Designing a minibinder against a plant LRR protein

The target is an At1g61320/AtMIF1 leucine-rich repeat (LRR) domain-containing protein from the plant family Nyssaceae, possibly just one domain of it. The site of interest lies near the start of the chain and takes in loops, strands and helices.

The target sequence: MPLRNVPRLSAVSFGGSYCEFLIQNFEQLSSYLSQLESLMLDFDYPNLVRYPNFPTLSNLRQLELKVYVHYGDSLFYCTSLIKASPLLYKFVLQLLWSENPLGRNRRIQKVKTHPYCCLKVVELIGFVGCATDIGLAKYLLKNASSLEKIIIKPLPRMDCMKLEKVTARERARQLRADLPPGAELVIL

The starting binder, 66 residues long: MSKAQTFEKKVGDLAAKVIVEPDDSIKLIIYDSKSKDAELEIPLPEGYVIVIEKEGNKLTAEVKKK

This is the structural model for those sequences.
């Protein structure tokens, strides 16, 4: 119903406080889900506590999320949105990290596997290499059998929280062992 | 051919940018920081207009020809 009469609408980007409402009430996007090829969600508010079931985004080829993350938070809600997008070609995740030490708690959850047959390109921006982001990266590398490229843009050293002596760039190099055949690891 | 054309407008806390690609596909970028009710009308090429309306917690967009 909403946006249904926007012919050739192929891409939508939402930013601001409305993004959390849209995720909680995903039906607001339902009127144009069949034609959307690109979606970008720029969250200005953290704590997406609940992971809703998403309707199928049957033509979505590019998904970009910009999220505010505390250390220890799970990013596996992204897998639900990627799973809803069977033709997804490119996934981009921009991470905005909190310095709050309370994020040191580790709430590791095993996630059921799902094949992402069309996913070719993954880009992680603001990568740190903690359990939260590296866990998502390893999951995607394991389940995206047709992946061609994973691009890591590490968080700059001066802004990296106290991650031992090993830099985010060095932690990203460890993903090389998890690459599917034919895939390339690019560290910017 | 032509390059992508960008049209944008803001009313209060509701902002929208519309990009019309050379193949006539439309990209819509919406930023809403807490507007209540608002309406944007953005002229497009060839006599079209896109109307973006926020009514409470519902956002709609419609392309019309003038």
């Amino acid at each position: 119903m909403p946006l249904r009469n926007v012919p050739r609408l192929s891409a939508v980007s939402f930013g601001g406080s409305y993004c959390e409402f849209l995720i909680q009430n995903f039906e607001q996007l339902s009127s144009y889900l069949s034609q959307l090829e690109s979606l970008m969600l720029d969250f200005d508010y953290p704590n997406l506590v609940r992971y809703p079931n998403f309707p199928t985004l049957s033509n979505l080829r590019q998904l970009e999320l910009k999220v505010y993350v505390h250390y220890g938070d799970s990013l596996f809600y992204c897998t639900s949105l990627i799973k809803a997008s069977p033709l997804l070609y490119k996934f981009v995740l921009q991470l905005l990290w909190s310095e709050n030490p309370l994020g040191r708690n580790r709430r590791i959850q095993k996630v059921k596997t799902h094949p992402y047959c069309c996913l070719k390109v993954v880009e992680l921006i603001g990568f740190v290499g903690c359990a939260t982001d590296i866990g998502l990266a390893k999951y995607l590398l394991k389940n995206a059998s047709s992946l061609e490229k994973i691009i890591i843009k590490p968080l700059p050293r001066m802004d990296c929280m106290k991650l031992e002596k090993v830099t985010a760039r060095e932690r990203a190099r460890q993903l090389r062992a998890d690459l599917p055949p034919g895939a390339e690891l690019v560290i910017l | 051919m032509s390059k992508a054309q960008t049209f944008e407008k803001k009313v209060g806390d509701l902002a929208a940018k519309v990009i019309v690609e050379p193949d006539d596909s439309i990209k819509l970028i919406i930023y809403d920081s807490k507007s209540k009710d608002a309406e944007l009308e953005i002229p497009l090429p060839e006599g079209y207009v896109i109307v973006i309306e926020k009514e409470g917690n519902k956002l709609t967009a419609e392309v019309k020809k003038k």

Every structure and outcome here is computed, with designs judged at their modelled interface; nothing is measured. Each step makes one or more substitutions in the binder, working from the best design so far.

Is D32->N/E62->S a gain or a loss for binding, in your view? A predicted loss. Both substitutions remove a negative charge from a binder strand. Neither this variant nor the starting design can be placed reliably on the target, so there are no contacts to explain the result, and neither substitution can be singled out. We keep the starting design.

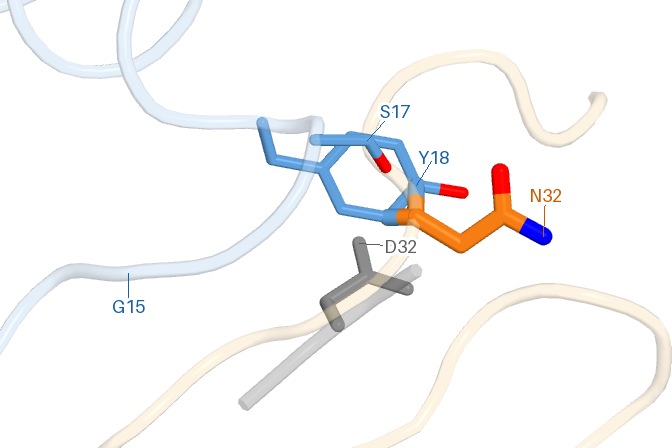
D32->N is shown with target G15, S17 and Y18, the old side chain in gray, the new one in orange and the target's residues in blue. Each close-up shows one of several predicted models, with close polar atoms joined by dashes; only those that persist from model to model count as bonds in the text.

What does E62->D do to affinity for the target? In the prediction, it leaves it about where it was. Aspartate keeps the charge on a shorter side chain, the binder's placement remains uncertain, and the substitution is set aside.

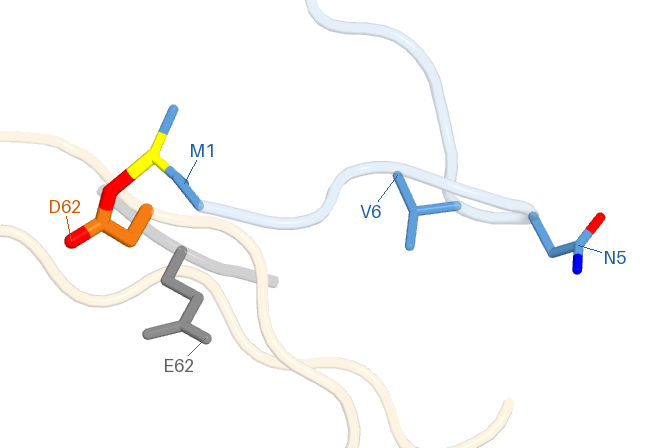
E62->D is shown with target M1, N5 and V6.

Does the E62->H variant gain or lose affinity? It loses predicted affinity and is dropped. A mostly neutral ring replaces the acid, but without a dependable model of the complex we cannot say why that hurts.

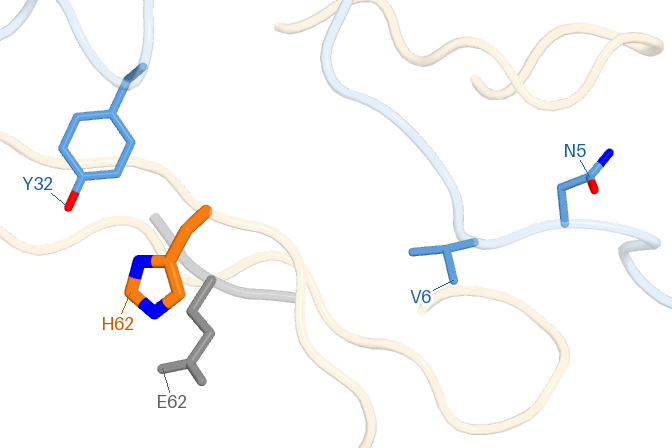
E62->H is shown with target N5, V6 and Y32.

Would I26->Q bind better or worse than the best design so far? Worse, the model says. A hydrophobic side chain on the binder's third strand becomes polar, and there is still no trustworthy interface to inspect. Isoleucine stays.

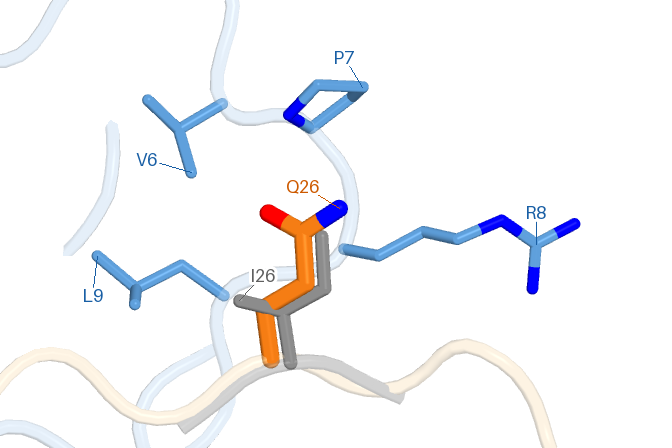
I26->Q is shown with target V6, P7, R8 and L9.

Would you call E62->R a gain or a loss? A predicted loss, so the starting design stands. This reverses the charge, and the complex is again unresolved. Since aspartate is tolerated while histidine and arginine are not, we might infer that this design prefers an acid at position 62, though no contact backs that up.

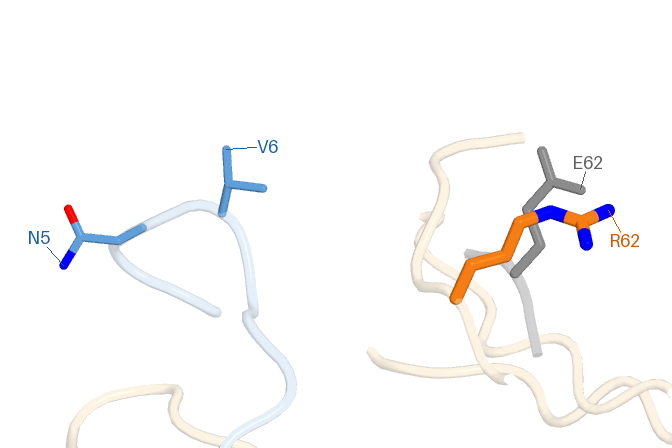
E62->R is shown with target N5 and V6.

What does D24->N do to affinity? It raises the predicted affinity, and the binder now takes a well-defined position. Its N24, on the third strand, hydrogen bonds to the backbone of target N5, rests against target N5 and P7, and pairs backbone to backbone with target R8. Asparagine's side chain can donate a hydrogen bond to a backbone carbonyl, which a charged aspartate cannot, and that may be why it suits this loop. We carry N24 forward.

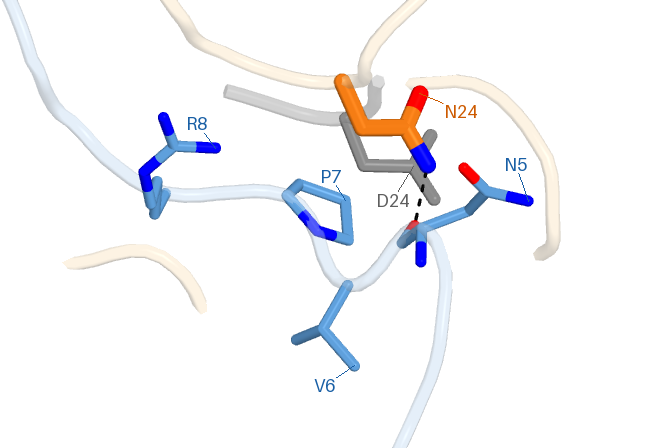
D24->N is shown with target N5, V6, P7 and R8.

Can you tell me whether I26->V gains or loses affinity? It gains, by computation, and is kept. Like isoleucine, valine lies against target P7, R8 and L9, while its backbone hydrogen bonds with target R8, S10 and A11. Both side chains branch close to the backbone, a shape that suits strands. Elsewhere, binder N24 loses its contact with target P7, so the contacts do not explain the gain.

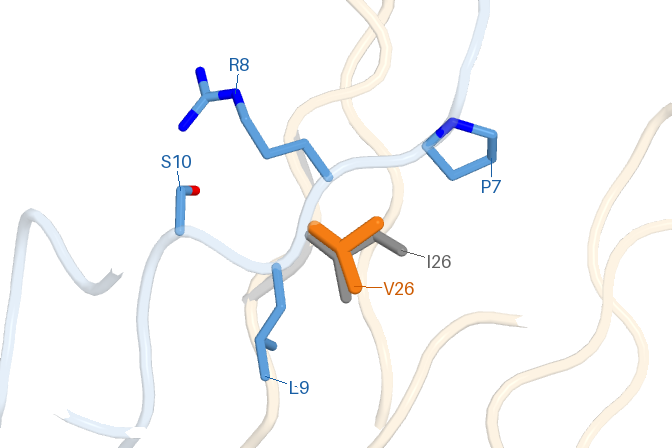
I26->V is shown with target P7, R8, L9 and S10.

Would N57->F bind better or worse than the best design so far? It is predicted to bind worse. In this binder loop, both residues touch target F21 and make a backbone hydrogen bond to target Y18. Elsewhere, binder T60 meets target Y32, but binder L28 leaves target L9, and binder D32 and S33 lose their backbone hydrogen bonds to target S17. Those losses may outweigh whatever the ring offers, and the variant is set aside.

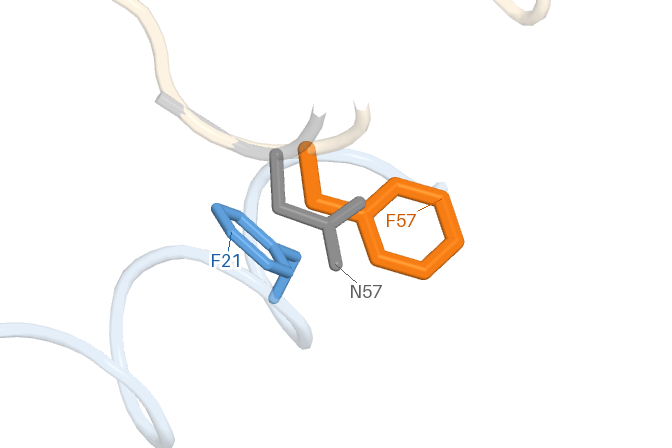
N57->F is shown with target F21.

Is D32->S/A61->V a gain or a loss for binding? A predicted gain, and both substitutions go forward. Binder S32 keeps the aspartate's backbone bonds with target G15, S17 and Y18, and still leans on Y18. On the binder's sixth strand, A61 only grazes target L9 and Y32, whereas the larger valine sits against both.

Around them, binder G56 gains a backbone hydrogen bond to target Y18 as binder N57 and L59 lose theirs. Binder L59 also reaches target L22, and binder L28 parts from target L9. Fuller hydrophobic packing is a plausible reason for the gain, but the substitutions arrive together, so neither can take the credit.

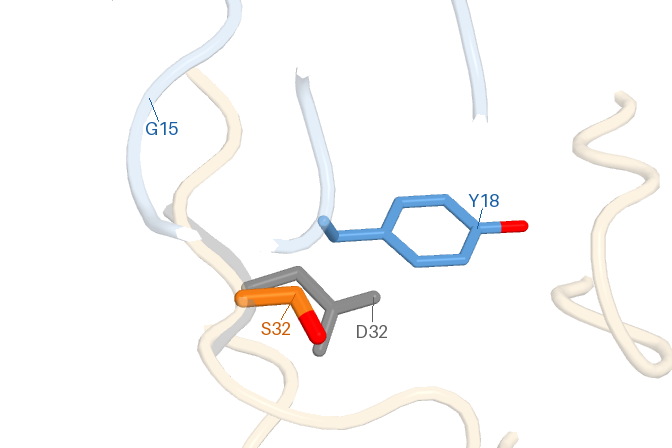
D32->S is shown with target G15 and Y18.

What does L44->F do to affinity? It sharply reduces the predicted affinity. Either residue, on the binder's fourth strand, touches target P7. With phenylalanine, however, binder Y48 comes away from that proline and binder V61 from target L9, while binder N57 gains a backbone hydrogen bond to target N25. The bulkier ring probably crowds its neighbours off the target. Leucine stays.

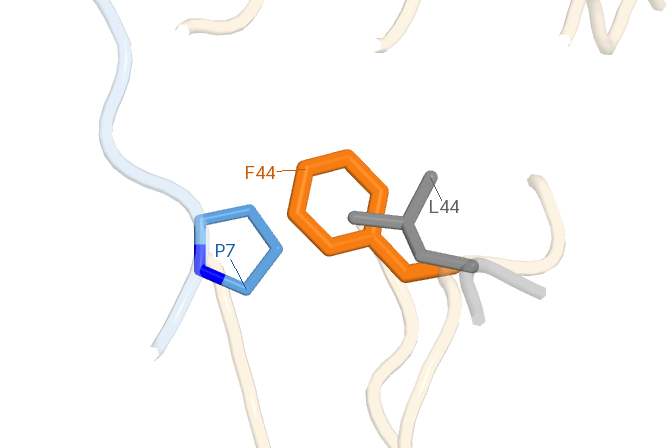
L44->F is shown with target P7.

Does S25->N gain or lose affinity? Neither; the computed affinity is about the same. Serine, on the binder's third strand, just brushes target R8 and S10, while asparagine hydrogen bonds to R8. Such a bond may do little more than replace one with water. We keep serine.

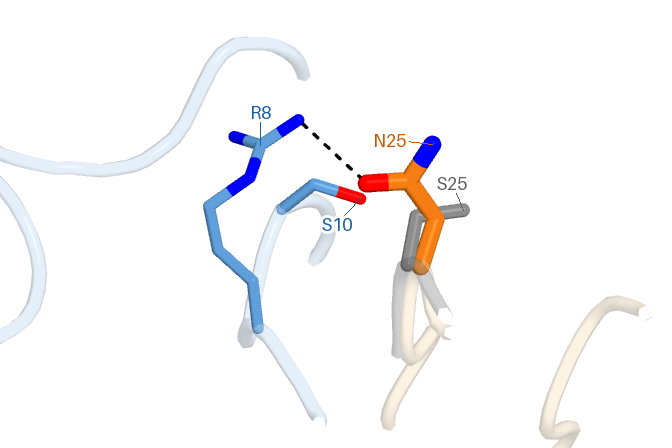
S25->N is shown with target R8 and S10.

Would Y48->F bind better or worse than the best design so far? About the same, as modelled, so tyrosine stays. From the binder's fifth strand, both rings cover target V6 and P7, which suggests that the hydroxyl matters little. A new contact between binder K58 and target Q28 brings no clear benefit.

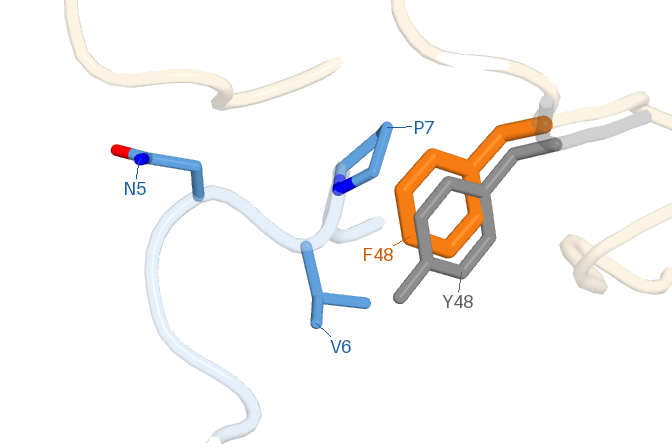
Y48->F is shown with target N5, V6 and P7.

In your view, is V26->Q/G56->L a gain or a loss? A large predicted loss, and it is discarded. Beforehand, binder V26 lies along target P7, R8 and L9, and the backbone of binder G56, in a loop, bonds to target Y18. Afterwards the binder cannot be placed with confidence at all. Glutamine also hurt on its own at 26, making it a suspect, but leucine could strain a loop that relies on glycine's flexibility. This step cannot separate the two.

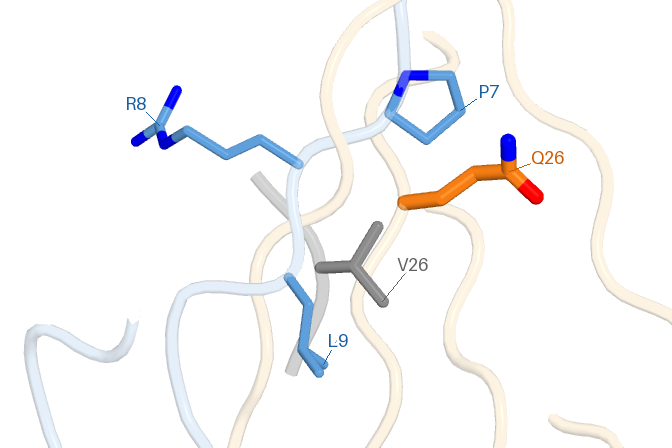
V26->Q is shown with target P7, R8 and L9, with the variant laid onto the earlier design's pose.

What does N57->F do to affinity now that the binder carries S32 and V61? It raises the predicted affinity and is carried forward. Binder N57 touches target F21 and N25 and hydrogen bonds to the latter. Phenylalanine gives up that bond, keeps both contacts and adds a backbone hydrogen bond to target Y18. Binder K34 also settles against target S17 and forms a salt bridge with target E20. This time no bonds to S17 are lost, which may let an aromatic ring beside F21 pay off. The same substitution can hurt in one background and help in another.

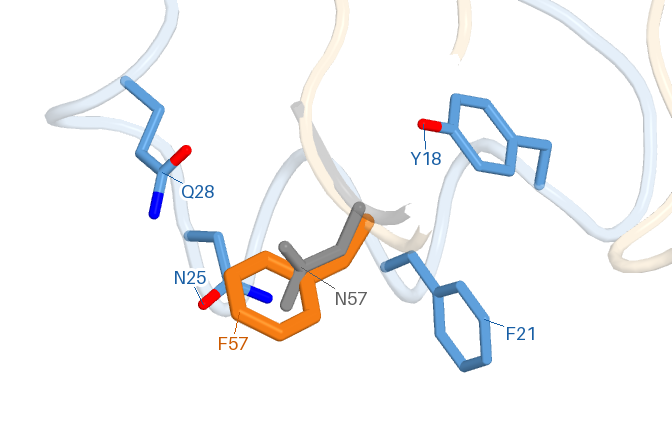
N57->F is shown with target Y18, F21, N25 and Q28.

Does V26->I gain or lose affinity? Neither; the predicted affinity is essentially unchanged, and valine stays. Isoleucine preserves the backbone pairing with target R8, S10 and A11 and still touches R8 and L9, but loses P7 and a further hydrogen bond to S10. Binder N24 stops resting on target N5, and binder L44 on target P7. Valine's earlier advantage does not show here, and the contacts do not say why.

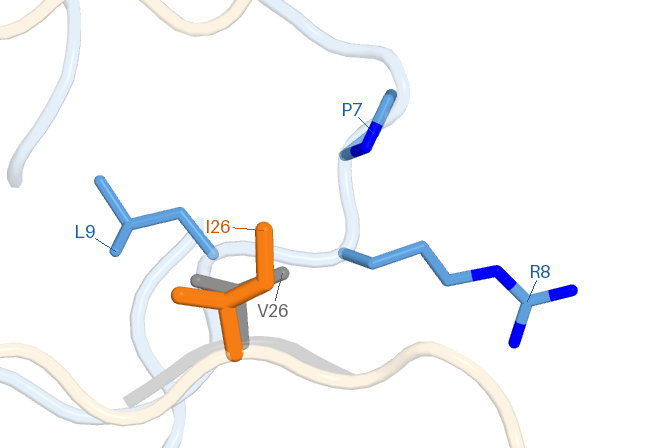
V26->I is shown with target P7, R8 and L9.

The best design overall is D24->N/I26->V/D32->S/N57->F/A61->V. It is predicted to bind far better than the starting design, through a confidently modelled interface.

Its sequence: MSKAQTFEKKVGDLAAKVIVEPDNSVKLIIYSSKSKDAELEIPLPEGYVIVIEKEGFKLTVEVKKK

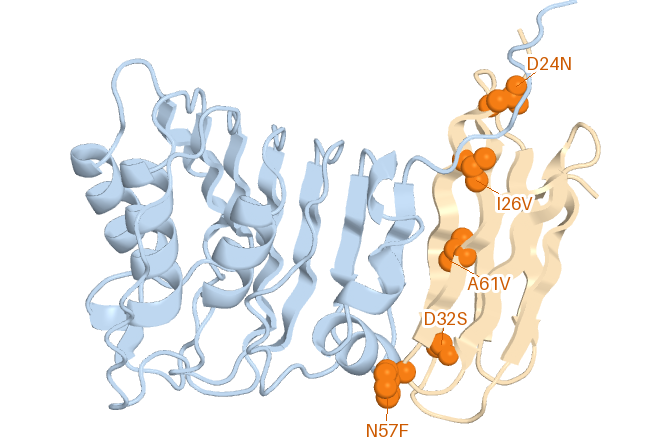
The whole final complex is shown with the target in pale blue, the binder in pale orange and the side chains that differ from the start as orange spheres.

So what does this target want from a binder? The predictions favor a strand laid along its own, with binder positions 24, 26, 28, 30 and 32 pairing backbone to backbone with the target between R8 and Y18. They prefer a neutral amide to an acid at 24, and a branched hydrophobic residue, valine or isoleucine, at 26. Serine at 32 and valine at 61 are supported only as a pair.

Around that strand, the predictions favor hydrophobic side chains that fit: binder L44, V63 and an aromatic ring at 48 around target P7, binder V61 against target L9 and Y32, and binder L59 among target F14, Y18 and L22. Binder F57 beside target F21 helps once S32 and V61 are present. In the final model, the backbone of binder residues 56 to 58 bonds to target Y18, binder Y31 bonds to target D42, and binder K34 pairs with target E20.

The predictions argue against glutamine at binder position 26, against enlarging 44 to phenylalanine and, at least in the starting design, against histidine or arginine at 62.